# Designing a minibinder against a GAT domain-containing protein

Target, from Araneus ventricosus (possibly a single domain of the protein): MGKNMLQKLNRLRGTIRNRVTRLNKAAESYEPPATQEESEMILNQKLQNVSELKAQMKKLLADYLDLPDSTNLEETLEVIYNMEEEIEDLQVKFKILITKYCKAPNADNGPMTVHKPKLKIPDLPLPEFMGKYEEYK

Starting binder, 69 residues: SLRNNKFELAYLEYKYAEIQADHRENKAHGRPRYSEEIYQKLKAIMERRIRQTKEMIAKTEAEIAAAMQ

The site is mainly helical. It combines the target's nonpolar and aromatic L61, L65, L77 and Y81 with basic K54 and K58 and acidic D69, E74, E78, E84 and E88. The binder meets it mostly through its second helix and the preceding loop.

All structures and outcomes here are computational predictions, not measurements. Each mutant carries substitutions in the binder and is compared with the parent sequence, the best design so far.

## The second helix and its surroundings

Problem: What is the effect of K41A with R49K on binding?

Solution: Negative, with a large predicted loss. In the parent, K41 forms a salt bridge with target E78 and rests on Y81, while R49 bridges to target E84 and hydrogen-bonds to the backbone of K54. Alanine cannot reach as far, and lysine keeps arginine's charge but not its shape. The mutant has no reliable docking, so its new contacts are unknown.

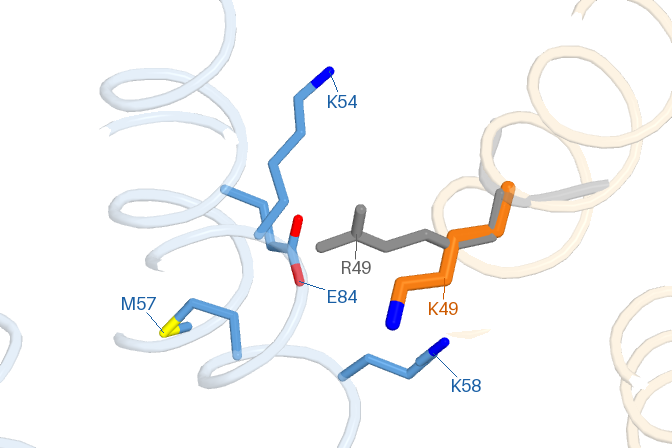
R49K laid onto the parent's pose near target K54, M57, K58 and E84, with the old side chain gray, the new one orange and target residues blue. Each close-up shows one of several predicted models, with close polar atoms joined by dashes; the text follows the consensus of the predictions, so the two can differ.

Problem: Is I38Q with I45K a gain, a loss or neutral for binding?

Solution: A predicted loss. I38 lies against target E74, L77 and E78, and I45 against Y81 and E84. Polar replacements may cover these surfaces less well, though the model cannot place the mutant with confidence.

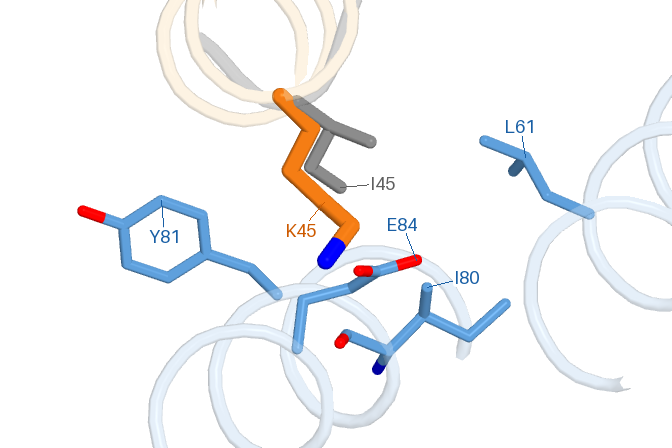
I45K overlaid on the parent's pose, with target L61, I80, Y81 and E84.

Problem: Briefly, how does K41Y with Q69A change binding?

Solution: It erodes predicted binding, and the docking is uncertain. Tyrosine cannot keep K41's salt bridge to target E78. That is the likelier cause, since the binder's terminal Q69 has no steady target contact.

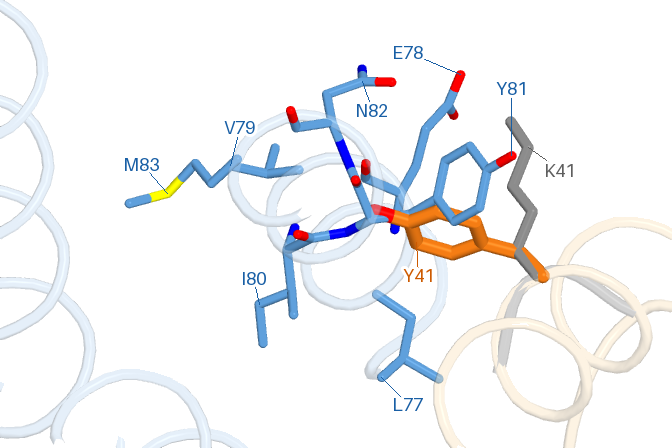
K41Y overlaid on the parent's pose, with target residues L77 through M83.

Problem: Characterise the combined effect of M46Y, Q52R and Q69A.

Solution: Unfavourable: predicted binding suffers greatly. Of these positions, only Q52 steadily engages the target, through a hydrogen bond to E88. Arginine could in principle pair with that glutamate, but it would also be near target K54. Without a trustworthy pose, no one substitution can be blamed.

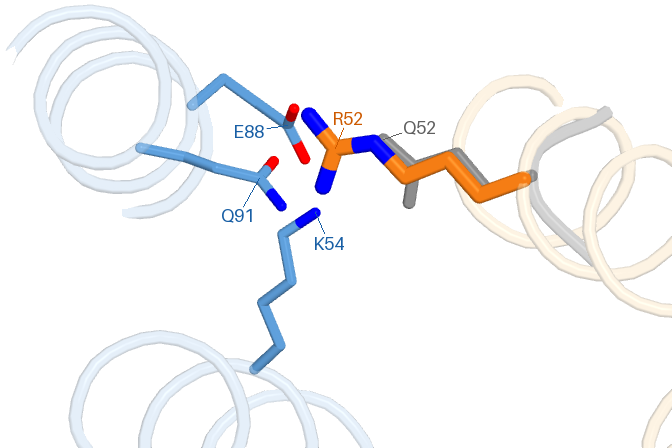
Q52R overlaid on the parent's pose, with target K54, E88 and Q91.

## Across both helices and the loop

Problem: True or false: K6R, E18D and E55K together strengthen binding.

Solution: False; predicted binding is far weaker, with no dependable pose. None of these helical residues has a steady target contact in the parent, so contacts do not explain the result.

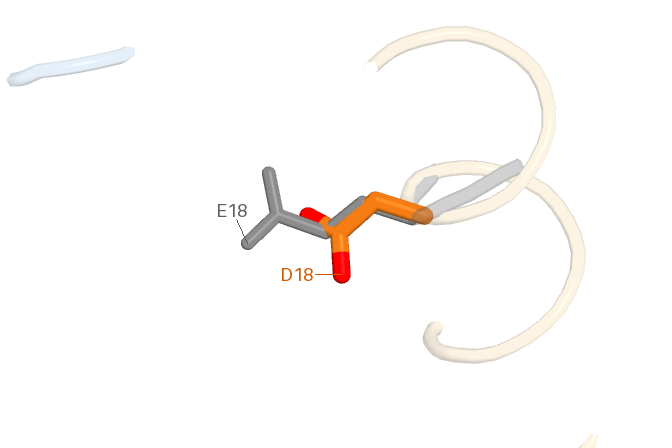
E18D overlaid on the parent's pose, with no target residue close enough to draw.

Problem: What does E8F with R48F do to binding?

Solution: Negative, and predicted to be strongly so. E8, in the first helix, pairs with target K58. R48, in the second, pairs with target E84 and leans on E88. Phenylalanine can form neither salt bridge, which may contribute, but the mutant's placement is unresolved.

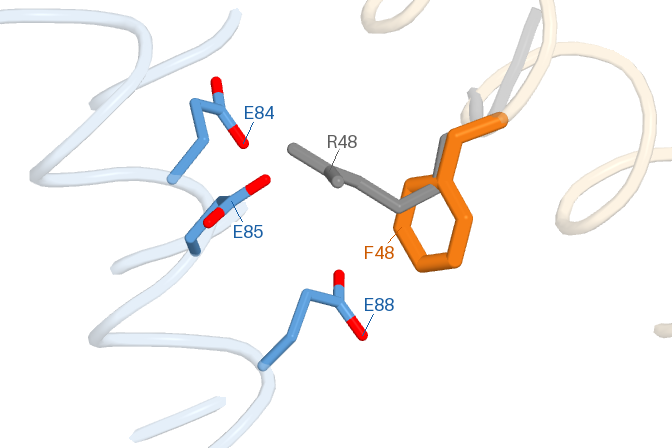
R48F overlaid on the parent's pose, with target E84, E85 and E88.

Problem: Label R48I with Q69D as gain, loss or neutral.

Solution: A large predicted loss, without a reliable pose. Isoleucine removes the positive charge facing target E84 and E88, while Q69 has no steady contact to lose. Alongside the R48F mutant, this suggests that the acidic patch prefers a basic partner.

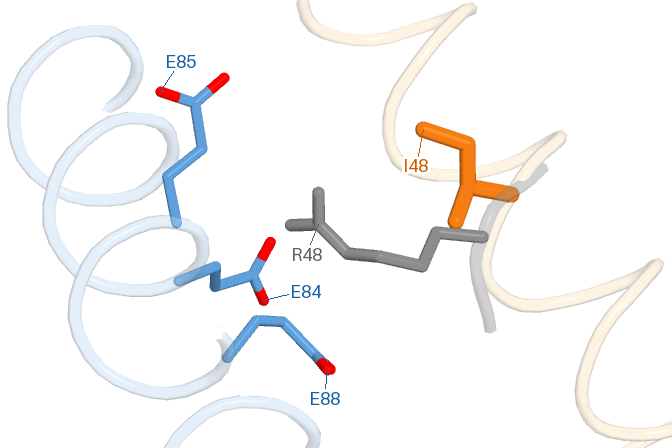
R48I beside target E84, E85 and E88.

Problem: How does K41Y with I45F affect binding?

Solution: It sharply erodes predicted binding. Both original side chains touch target Y81, and rings at both positions might crowd it, besides sacrificing the bridge to E78. The docking is too uncertain to confirm this.

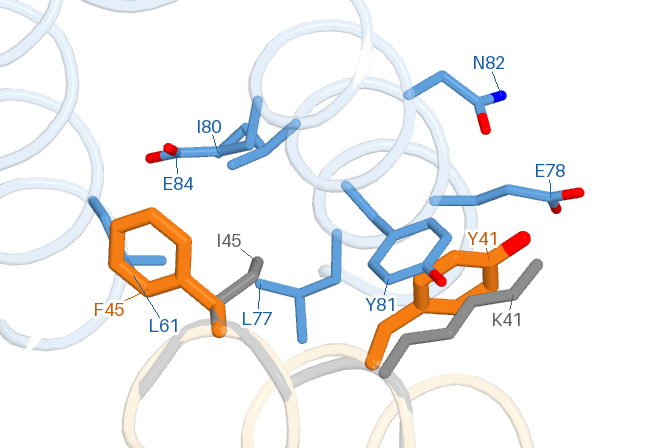
I45F and K41Y overlaid on the parent's pose, with target L61, L77, E78, I80, Y81, N82 and E84.

Problem: How would you characterise the effect of E8I, Y34F and K41M?

Solution: Very unfavourable in the prediction, which settles on no pose. Phenylalanine keeps the loop ring that touches target L77, but the other substitutions remove the charges paired with target K58 and E78. Their separate effects are unknown.

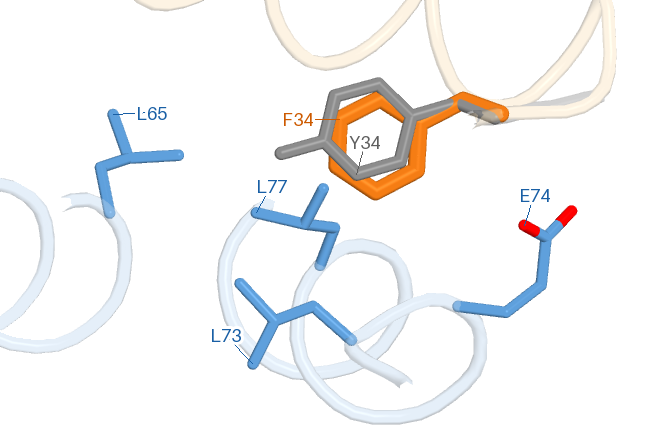
Y34F overlaid on the parent's pose, with target L65, L73, E74 and L77.

Problem: True or false: R33H with I45V improves binding.

Solution: False; modelled binding gets much weaker. In the loop, R33 forms a salt bridge with target D69, which a shorter, mostly neutral histidine is unlikely to keep. Valine offers target Y81 and E84 less surface than I45 does. Either could matter, as the new contacts are unresolved.

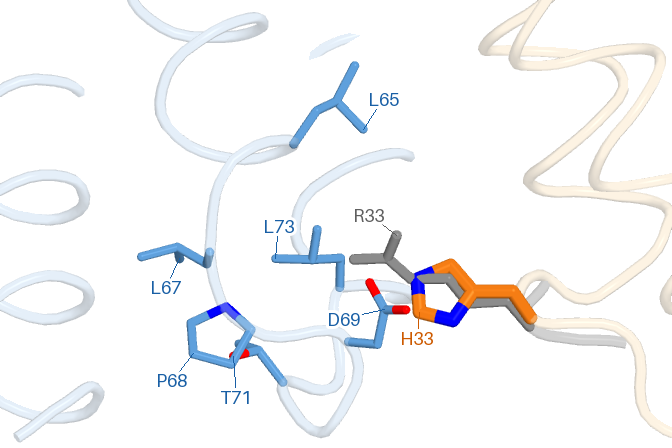
R33H overlaid on the parent's pose, with target L65, L67, P68, D69, T71 and L73.

Problem: What is the effect of Y11F with K41L?

Solution: Negative, by a wide predicted margin, and the docking is unclear. Y11, in the first helix, only grazes target A62. Leucine might still cover target Y81 but cannot pair with E78. Every mutant that replaces K41 fares worse, suggesting that its charge matters, although none changes it alone.

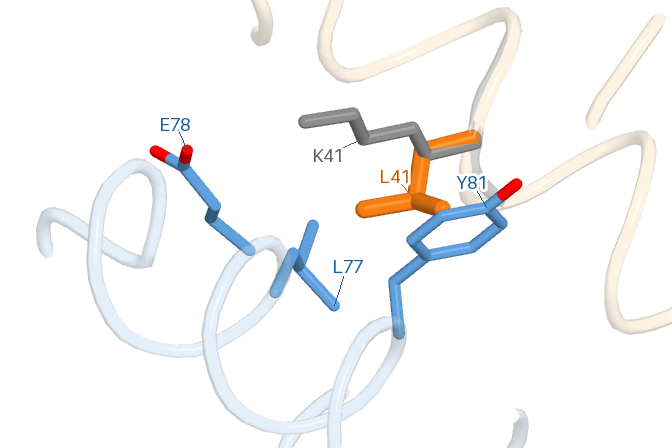
K41L overlaid on the parent's pose, with target L77, E78 and Y81.

## The faces around target K58 and L77

Problem: Do E8Y, R49Y and K59E amount to a gain, a loss or no change?

Solution: A large predicted gain, and this mutant becomes the parent sequence. Y49 trades arginine's K54 contacts and E84 salt bridge for a fit against target K58, L61 and E84, with a hydrogen bond to E84. Tyrosine plausibly suits this mixed surface by offering both a nonpolar ring and a polar tip. Y8 gives up the K58 salt bridge but hydrogen-bonds to that residue's backbone and touches target L124. Binder E59 has no steady contact.

The pose also shifts: binder Y11, K15 and K41 settle against target A62, L65 and E78 respectively, while I45 leaves E84. The substitutions share the credit.

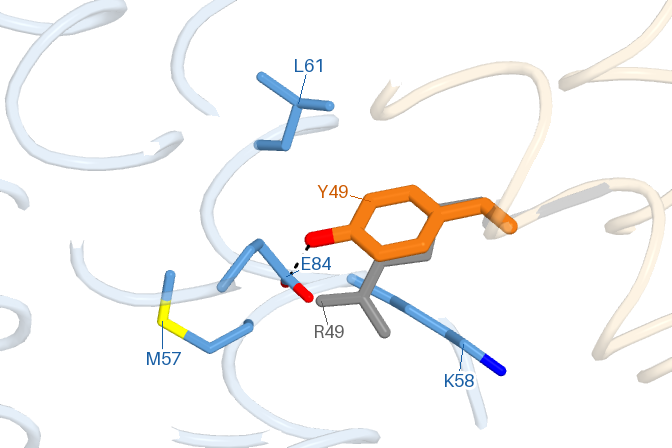
R49Y with the old binder laid onto the new pose, showing target M57, K58, L61 and E84.

Problem: Briefly, what does F7H with I38Y do to binding?

Solution: It greatly erodes predicted binding and leaves no convincing pose. F7, in the first helix, has no steady contact here, whereas I38 nestles against target E74, L77 and E78. Taken with the I38Q mutant, this hints that the spot favors a compact nonpolar side chain.

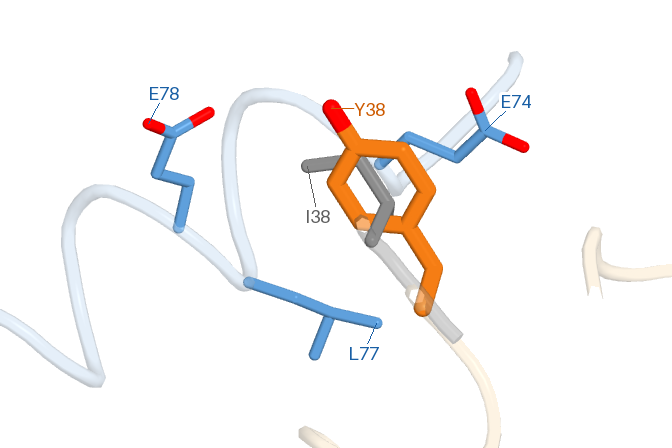
I38Y beside target E74, L77 and E78.

Problem: Characterise the effect of Y8E with Q52D.

Solution: Favourable: predicted binding improves, and both substitutions carry forward. E8 regains its salt bridge with target K58, giving up tyrosine's backbone hydrogen bond and L124 contact. D52 loses glutamine's hydrogen bonds to target K58 and E88 and puts a like charge near E88, so the contacts do not fully explain the improvement. The reversal suggests that Y8 is dispensable and that Y49 may underlie the earlier gain.

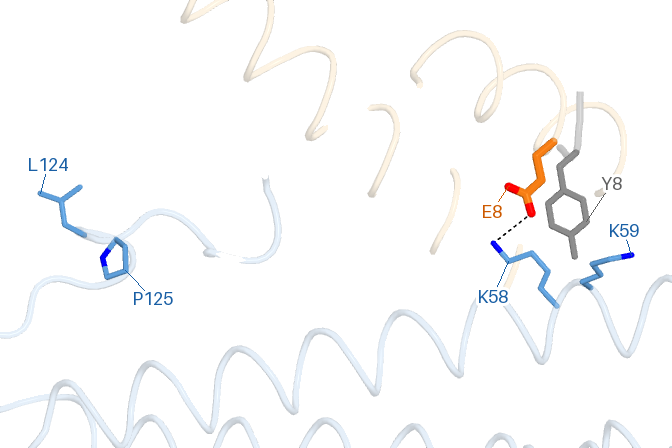
Y8E beside target K58, K59, L124 and P125.

Problem: True or false: Y34L with M46Y strengthens binding.

Solution: True; predicted binding improves, making this the new parent sequence. L34 keeps the contact with target L77. Where M46 only brushes target L61, Y46 lies across L61 and L65, plausibly burying more nonpolar surface. Elsewhere, I45 returns to target E84 and D52 gains a salt bridge with K54, while E8 no longer rests against K58. M46Y also appears in an earlier losing mutant, so its value may depend on the surrounding sequence.

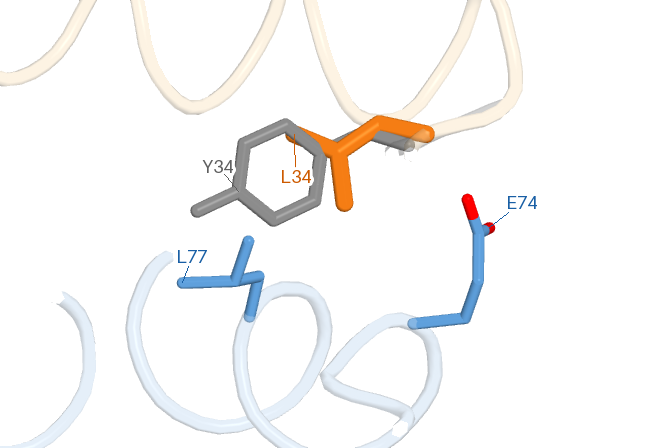
Y34L with the old binder laid onto the new pose, showing target E74 and L77.

Problem: What is the effect of F7R with R33Q?

Solution: Neutral: predicted binding is about the same, and the parent sequence stays. F7 now rests on target L126, whereas R7 just skims Y133. Q33 loses the salt bridge to target D69 and finds no steady partner. These contacts seem dispensable, unless the substitutions offset each other.

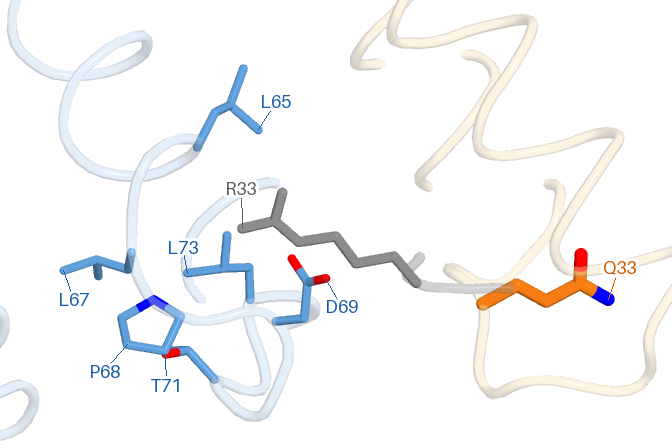
R33Q beside target L65, L67, P68, D69, T71 and L73.

## What this target wants

The best design carries Y34L, M46Y, R49Y, Q52D and K59E. It has a confidently modelled interface and far better predicted binding than the start.

Final binder: SLRNNKFELAYLEYKYAEIQADHRENKAHGRPRLSEEIYQKLKAIYERYIRDTKEMIAETEAEIAAAMQ

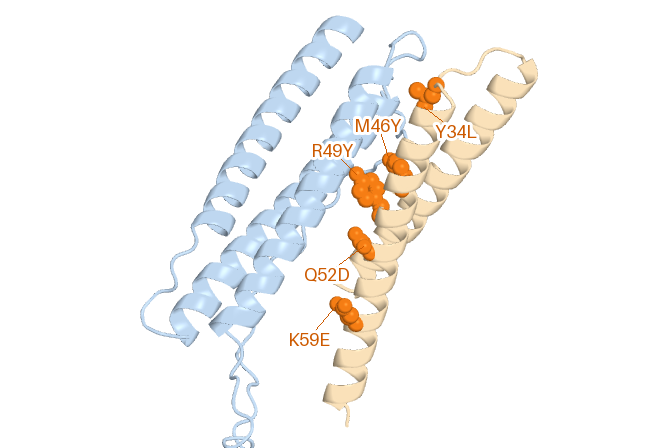
The final complex, with the target pale blue, the binder pale orange and side chains that differ from the start as orange spheres.

The predictions favor a nonpolar core: binder L34, I38, L42 and I45 over target L61, L65, L77 and Y81, extended by Y46 across L61 and L65 and by Y49 between K58, L61 and E84.

Around it they favor complementary polar partners. Binder K41 pairs with target E78, R48 with E85 in the final pose, E8 with K58, K15 with D66 and D52 with K54, while S35 hydrogen-bonds to E74. The contacts of binder F7 and R33 appear more negotiable.

They disfavor removing the positive charge at binder positions 41 or 48, and replacing the isoleucines at 38 or 45 with the polar, aromatic or smaller residues tried. Because every mutant combines substitutions, these position-by-position preferences remain inferences.